# A helical minibinder against a beta-lactamase family protein

The target is a bacterial beta-lactamase family protein: MKKALTCCALALALTSLSSMAKQDKMAVIDDQIASWVAQHNHSGAAIIIVKDDKPIFEKYYGGYTSQTEVHIASAGKWLAAATIASLVDDGVLSWDDPVRKWLPAFTDSKGDATLRQLFSHTSGYPDYQPANKPEDHYQTLTESVAHILPLPSVNPPGTTFNYGGLAMQVAGRMAEVASGKSWESLFQEHIAQPLGMTHTGFTPVSEEQGFSPMLAGGARTTLADYRRFLQMVAHNGQFEGRRILSTAAITMMQSDQLQGAKILPGAVNRYVQDVRGQARNDIYGLGEWREQVDNQGRPLLISSPGWAGSYPWIDKTNNSYGVILAKVNLSVAHKTGFNSFYAGPQLIPAIREALATQ

The starting binder has 84 residues: MDPDEIAFVLEEYSNSFTDPLEYNLMSQFLYEYEMFKVTGNLDFELFKEAYEGLKKIYKERGDDDSESLLEWIDILFNDVVKNR

Predicted structure:
């Protein structure tokens, strides 16, 4: 009796210590996100981390739930690229299609940019869509592209990398012309509905007065929805026994799409160097960053951070993926010097340590 | 933050604007800023009009976010004026 009780007590103590060690390592991630919300740098947050297809950490802050809709800014670029990739899979578009093939009014060098270059930030387009007058309205991609058409090219297509969003509006319009369907219908039919992403869309800034869909920064989603998207990408285009994207589409999106283009100066253009300490020229795919690559240039860590604090990633080094959804409080972050764009990405080393088992 | 980081933040935040006038003025302001930084040239009249329009909006709105937006556009405007 005494020896059996001692063995049971030791087994229970060892099990308890192991459980506490795992919680302590995740406690670093939990404490950091909780602190950002407690300091009001983020108004709220939601996180999920999935390893080996099992959710191993899921938490909510500031009244968020798995169904809280968040404006995700540049984290939506990945969704836009996947929508285009689905049309390429269907033979509706090619990544090598020049703009003028579908939009023949583009008679200058902007018309020579390819669909690939519009999604890799190598098109040489300007980054902003100026109105001719402050009261101008554009509620469709047709109207948005009409404002882009007269703008000068900033650099020749394929020569420079400059992270920006305006080129994706032109790609969205190419998709509409080629398919005969609206951008939102294409996204919903090809990506959102097959994945059950019922709270995700490219909504205009104001539905009553409307802007065109903002492909690069205008998406809204939930934690539950974006997780489904990441599951599909992590499984090479499969979701729950269905093919959403071909393996070729996934491989294409994750490949080096700079293809020797010169990285222009600028804070965001230095993102990979700033977060991973790697000065490379193979830093971007189609709608996604190549944050880390192996010695053969194969992707190891891929992501699409948004400045508002949302950070979706896939980590091939440990068979995991995750997403942080957050919304920065602009005035608080300004006063505190909090950089929401870098917040999520800086957690990756701690997440990797927490996922490593002894 | 340095001026090119401010420009990025303003762009990303503008995607959440609910007022088309604010969005259009910010887009024009950032376009002229980009043209200046990349080419050394801008339409300064349009840049100044966009700046003054945004400044009016943010002063009338008067909340903490508008104070931050106003401070940031002031930094970018002054960067252009100093270096043009």
């Amino acid at each position: 009796m005494k020896k059996a009780l001692t063995c049971c007590a030791l087994a229970l103590a060892l099990t308890s210590l192991s459980s506490m060690a795992k919680q302590d390592k995740m406690a670093v991630i939990d404490d950091q996100i909780a602190s950002w919300v407690a300091q009001h740098n983020h108004s709220g947050a939601a996180i999920i981390i999935v390893k080996d297809d099992k959710p191993i950490f899921e938490k909510y802050y500031g009244g968020y739930t798995s169904q809280t809709e968040v404006h995700i800014a540049s984290a939506g670029k990945w969704l836009a690229a996947a929508t285009i990739a689905s049309l390429v899979d269907d033979g509706v578009l090619s990544w090598d299609d020049p703009v003028r093939k579908w939009l023949p009014a583009f008679t200058d060098s902007k018309g020579d940019a390819t669909l690939r270059q519009l999604f890799s930030h190598t098109s040489g387009y300007p980054d902003y869509q100026p109105a001719n007058k402050p009261e101008d309205h554009y509620q469709t991609l047709t109207e948005s592209v009409a404002h882009i058409l007269p703008l000068p090219s900033v650099n020749p297509p394929g020569t420079t990398f400059n992270y920006g969003g305006l080129a994706m509006q032109v790609a969205g319009r190419m998709a509409e012309v080629a398919s005969g369907k609206s951008w939102e219908s294409l996204f919903q039919e090809h990506i959102a509905q097959p994945l059950g992403m019922t709270h995700t869309g490219f909504t205009p800034v104001s539905e009553e007065q409307g802007f065109s869909p903002m492909l690069a920064g205008g998406a809204r989603t939930t934690l539950a929805d974006y997780r489904r998207f990441l599951q599909m990408v992590a499984h090479n285009g499969q979701f729950e026994g269905r093919r959403i994207l071909s393996t070729a589409a996934i491989t294409m999106m994750q490949s080096d799409q700079l293809q020797g283009a010169k990285i222009l100066p600028g804070a965001v253009n230095r993102y990979v160097q700033d977060v991973r300490g790697q000065a490379r020229n193979d830093i971007y795919g189609l709608g996604e960053w190549r944050e880390q690559v192996d010695n053969q240039g194969r992707p190891l860590l891929i992501s699409s951070p948004g400045w508002a604090g949302s950070y979706p990633w896939i980590d091939k080094t440990n068979n995991s993926y995750g997403v942080i959804l957050a919304k920065v409080n602009l005035s608080v972050a300004h006063k505190t010097g909090f950089n929401s764009f870098y917040a999520g990405p800086q957690l990756i080393p701690a997440i990797r340590e927490a996922l490593a088992t002894q | 933050m340095d001026p090119d980081e401010i420009a990025f933040v303003l762009e990303e935040y503008s995607n959440s604007f609910t007022d088309p006038l604010e969005y259009n003025l910010m887009s024009q302001f950032l376009y002229e800023y980009e043209m200046f930084k990349v080419t050394g040239n801008l339409d300064f009249e349009l840049f100044k009009e966009a700046y003054e329009g945004l400044k009016k909006i943010y002063k009338e709105r008067g909340d903490d976010d508008s104070e931050s937006l106003l401070e940031w556009i002031d930094i970018l405007f002054n960067d252009v004026v100093k270096n043009r």

Binder helix 1 lies across the target's Ser74, Tyr163 and Trp307. Helix 2 follows the target loop from Pro126 to Asp136, and helix 4 meets the target helix bearing Leu330 and His334.

All structures and outcomes here come from computation, not measurement. Each variant mutates the incumbent, the best binder so far, and is judged against it.

## The Tyr128 loop and the Trp307 surface

The first variant combines Tyr31 to Asn, Glu34 to Gln and Trp72 to Met, and is a far poorer predicted binder. Asn31 touches target Tyr128 but gives up the tyrosine's packing against Pro130 and Leu151. Gln34 loses target Pro126 and a hydrogen bond to the Asp127 backbone, while Met72 keeps its packing partners but not the bond to target His334. Any of these losses could contribute.

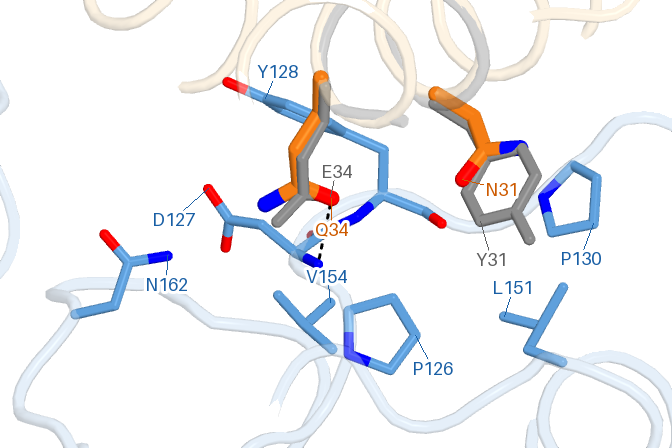
Glu34 to Gln and Tyr31 to Asn, with old side chains gray, new ones orange, and target residues, including Asp127, Tyr128 and Pro130, blue. Here and below, any dashes link polar atoms that lie close in one sampled model; some don't hold up in repeat predictions, and the text doesn't count them.

Val9 to Ile with Leu30 to Met is predicted to be damaging. Binder residue 9 still rests on target Trp307, and residue 30 on target Tyr128. Binder Glu11 now sits near the like-charged target Asp127, but the contacts offer no clear explanation.

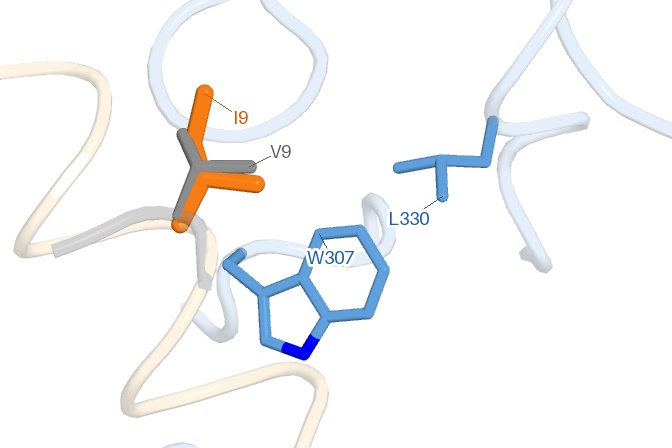
Val9 to Ile beside target Trp307 and Leu330.

Pairing Glu5 to Tyr with Tyr31 to Met gives a much poorer predicted binder. Tyr5 keeps the hydrogen bond to target Asn339 and shifts its packing from Ala267 to Asn339 and Phe341. Met31 leaves target Pro130 and Leu151 for Tyr128 and Ala131, and binder Asn24 and Leu25 lose some hold on the loop. Aromatic rings stack well against proline, so the missing Tyr31 ring may matter, although neither of its replacements is tested alone.

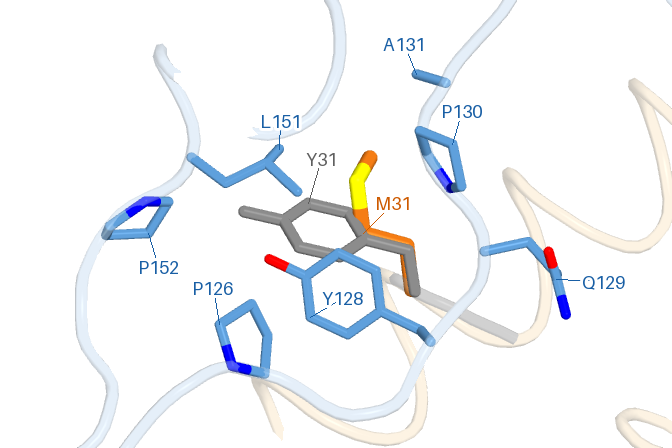
Tyr31 to Met among target Tyr128, Pro130, Ala131 and Leu151.

## The patch around Ala73 and Gly217

Still on the starting design, Asn15 to Tyr with Ser16 to Phe is predicted to be advantageous. Asn15 meets only target Gly217, whereas Tyr15 also reaches Ala73, Met214 and Ala216. Ser16 just grazes target His71, whereas Phe16 lies against His71, Ala73, Ala308 and Lys327. The rings probably bury surface that the small polar residues leave open, though their separate shares are unknown. Both mutations enter the incumbent.

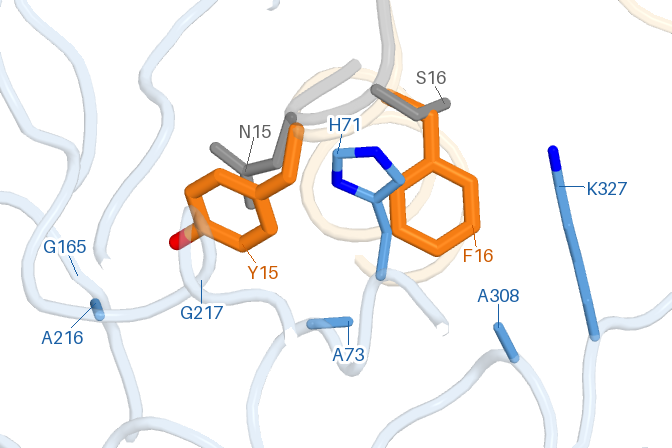
Asn15 to Tyr and Ser16 to Phe near target His71, Ala73, Gly217 and Ala308.

## The flanks at Asp127 and Leu330

Glu34 to Gln with Leu69 to Asp is predicted to be severely damaging. The model cannot place this variant reliably, so only the old contacts can be read: Glu34 bonds to the target's Asp127 backbone, and Leu69 rests on target Leu330. Putting a carboxylate against leucine is plausibly costly, since the charge sheds water without gaining a partner.

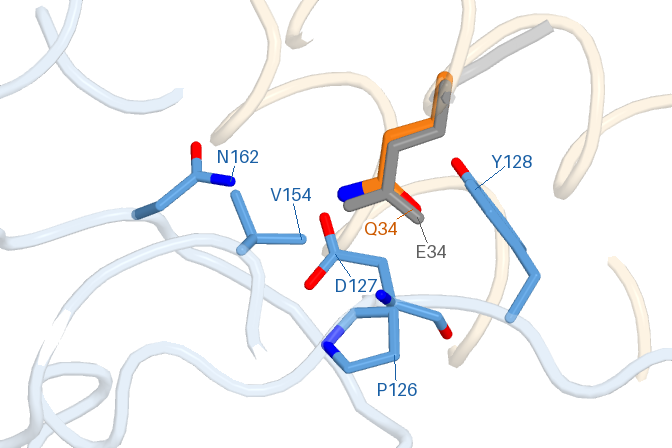
Glu34 to Gln, overlaid on the incumbent's pose, near target Pro126, Asp127 and Tyr128.

A variant carrying Tyr15 to Phe, Asp64 to Tyr and Ser68 to Asn is a far poorer predicted binder. Phe15 loses target Ala73 and Ala216, and its neighbour Phe16 also leaves Ala73. Asn68 touches target Ser331 and His334 but lacks serine's hydrogen bond to the histidine. Binder residue 64 stays at the fringe in either form, making positions 15 and 68 the likelier causes.

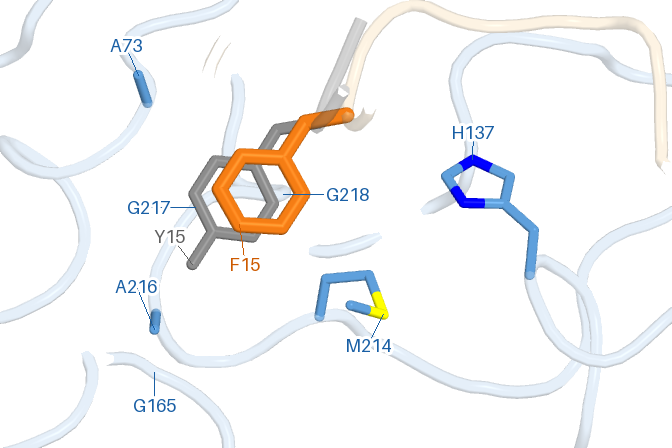
Tyr15 to Phe beside target Ala73, Met214, Ala216 and Gly217.

Changing Glu11 to Ile and Leu30 to Ile yields a poorer predicted binder. Both positions still contact target Tyr128, Glu11's charge near target Asp127 disappears, and binder Ser14 gains a hydrogen bond to Tyr128. However, binder Tyr15 loses target Ala73 and binder Glu34 loses Tyr128, which may outweigh those gains.

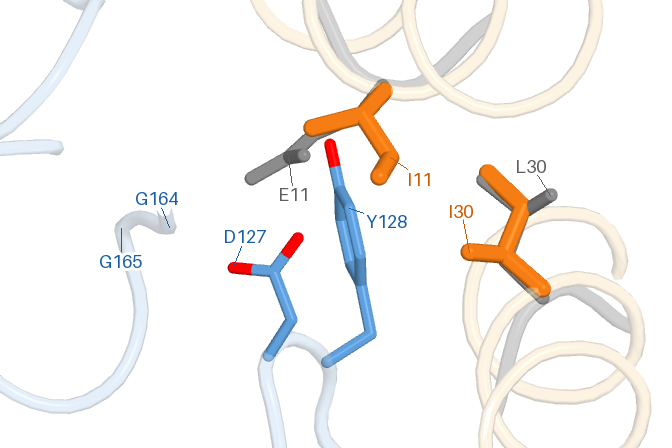
Glu11 to Ile and Leu30 to Ile near target Asp127, Tyr128 and Gly165.

Changing Tyr13 to Arg, Ser27 to Gln and Glu71 to Ser yields a better predicted binder. Ser27 scarcely reaches the target loop, but the longer Gln27 lies against Tyr128 and hydrogen-bonds to the Gln129 backbone. Ser71 replaces packing against target His334 with a hydrogen bond, and Arg13 keeps target Leu330 while releasing Trp307.

Elsewhere, binder Glu12 and Asn24 gain bonds to the target backbone at Ser74 and Pro134 respectively, although binder Trp72 loses its bond to His334. The added polar contacts may explain the gain, but no single mutation can be credited. All three join Tyr15 and Phe16 in the incumbent.

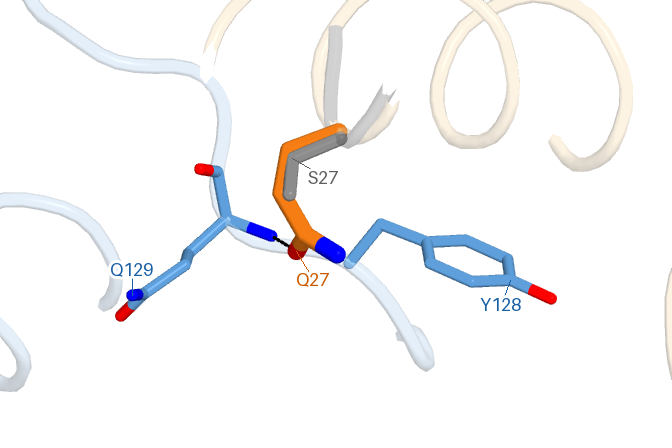
Ser27 to Gln beside target Tyr128 and Gln129.

Glu11 to Leu with Glu34 to Lys is predicted to be damaging. Lys34 turns a like-charge pairing with target Asp127 into a salt bridge, but gives up the bond to that residue's backbone and the packing against Pro126. Leu11 keeps target Tyr128 but cannot make the incumbent's hydrogen bond to the Gly165 backbone, and binder Val38 leaves target Val154. Complementary charge apparently does not repay these losses.

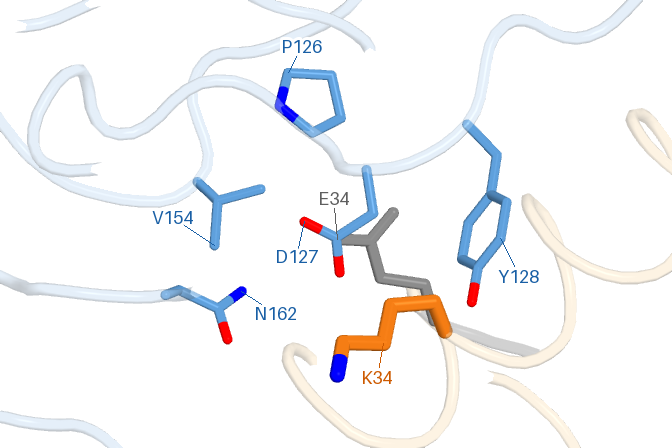
Glu34 to Lys near target Pro126, Asp127, Tyr128 and Val154.

Together, Tyr15 to Gly, Ser68 to Val and Trp72 to Met make a poorer predicted binder. Glycine, which also tends to destabilize helices, all but vacates the target patch of Met214, Ala216 and Gly217. Val68 adds packing against target Leu330 and Ser331 but forfeits the His334 hydrogen bond, and Met72 only brushes the surface that tryptophan covers. Binder Glu12 also loses its bonds to the target backbone, so the cost may be widely spread.

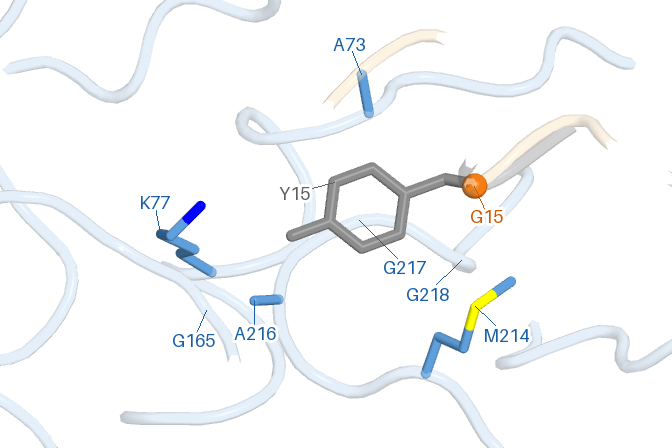
Tyr15 to Gly beside target Met214, Ala216 and Gly217.

The combination of Phe16 to Thr, Glu34 to Gln and Trp72 to Phe is predicted to be damaging. Thr16 retains target His71 but loses Ala73 and Ala308. Gln34 here bonds to both the backbone and side chain of target Asp127, though it leaves Pro126, and Phe72 keeps tryptophan's partners. The shrinkage at position 16 is a reasonable suspect, but binder Glu11, Tyr15 and Asp65 also shed contacts.

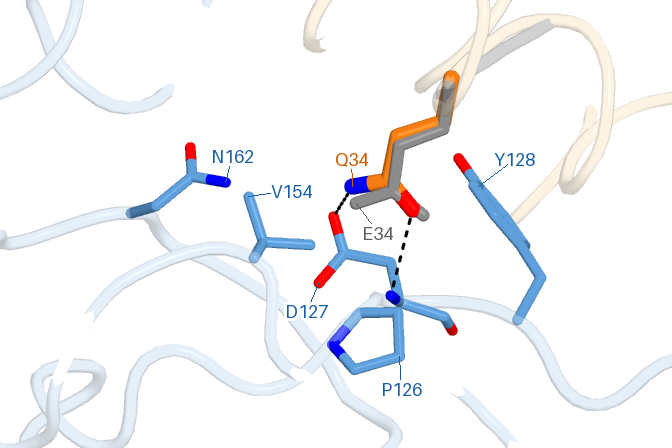
Glu34 to Gln beside target Pro126, Asp127 and Tyr128.

## Around Trp307 and Ser74

With Val9 to Trp, Leu30 to Arg and Leu69 to Trp, the design is a much poorer predicted binder. The original side chains rest on target Trp307, Tyr128 and Leu330 respectively, and the variant has no dependable pose. Crowding by the larger replacements is possible, but there are no new contacts to confirm it.

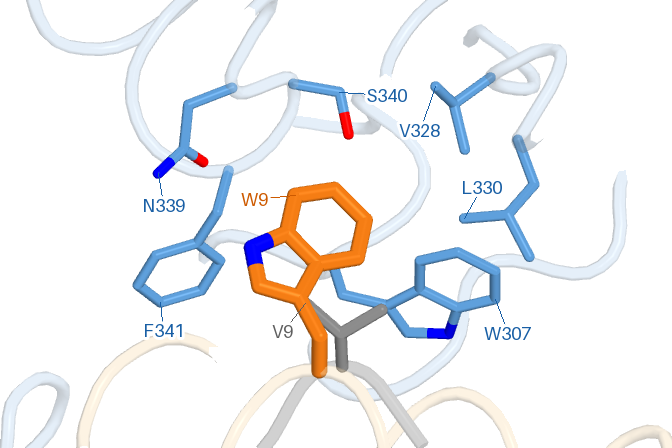
Val9 to Trp near target Trp307, Leu330 and Phe341.

Phe8 to Leu, Glu34 to Leu and Asp65 to Ala are together predicted to be highly damaging. The variant's placement is uncertain, so any explanation rests on the incumbent. There, Phe8 nestles among target Tyr163, Val268, Trp307 and Phe341, a largely aromatic pocket that leucine may fill less well. Glu34 and Asp65 bond to the target backbone at Asp127 and Ser331, which nonpolar side chains cannot do.

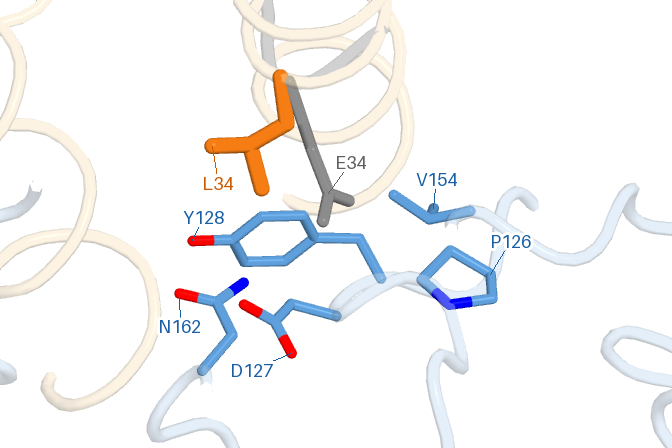
Glu34 to Leu, overlaid on the incumbent's pose, near target Pro126, Asp127 and Tyr128.

Glu12 to Met with Phe17 to Tyr produces a far poorer predicted binder. Glu12 hydrogen-bonds to the side chain of target Ser74 and the backbones of Ser74 and Trp307. Met12 still lies against Trp307 and bonds to it through its own backbone, but loses Ser74 entirely. Binder residue 17 hardly meets the target in either form, so the missing carboxylate is the likelier cause.

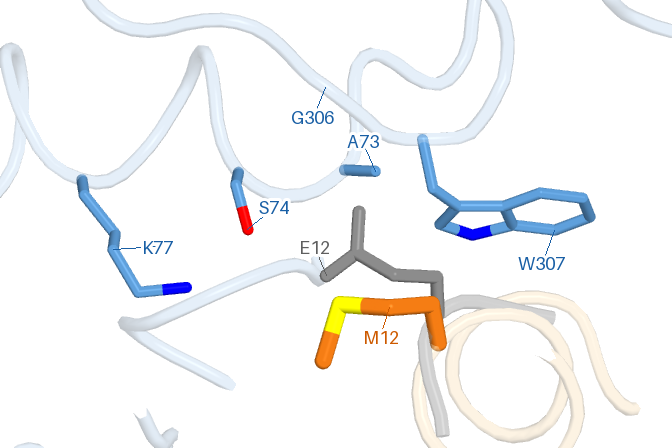
Glu12 to Met among target Ser74, Lys77 and Trp307.

## The interface as a whole

The best design carries Tyr13 to Arg, Asn15 to Tyr, Ser16 to Phe, Ser27 to Gln and Glu71 to Ser. It is a far better predicted binder than the start, with a confidently modelled interface.

Its sequence is: MDPDEIAFVLEERSYFFTDPLEYNLMQQFLYEYEMFKVTGNLDFELFKEAYEGLKKIYKERGDDDSESLLSWIDILFNDVVKNR

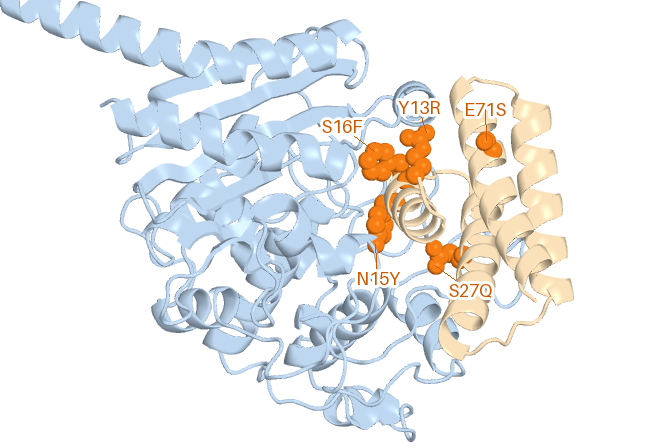
The whole final complex, with the target pale blue, the binder pale orange and side chains that differ from the start as orange spheres.

Because the mutations come in groups, the preferences at single positions are inferences. On binder helix 1, the predictions favor Phe8 in the aromatic pocket, a carboxylate at position 12 facing target Ser74, and Tyr15 and Phe16 covering the target surface around Met214 and Ala73.

On helix 2, they favor a side chain at 27 long enough to bond to the target loop, a ring at 31 against target Pro130 and Leu151, and Glu34 bonded to the target's Asp127 backbone. On helix 4, they favor hydrophobic Leu69 and Trp72 against target Leu330, Asp65 at target Ser331, and small hydroxyl side chains at 68 and 71 for target His334.

The predictions argue against shrinking the rings at binder positions 8, 15, 16, 31 and 72, adding bulk or charge at 9, 30 and 69, and replacing Glu11 or Glu34 merely because target Asp127 is close. They favor a binder that covers this target's nonpolar patches while keeping hydrogen bonds to its exposed backbone.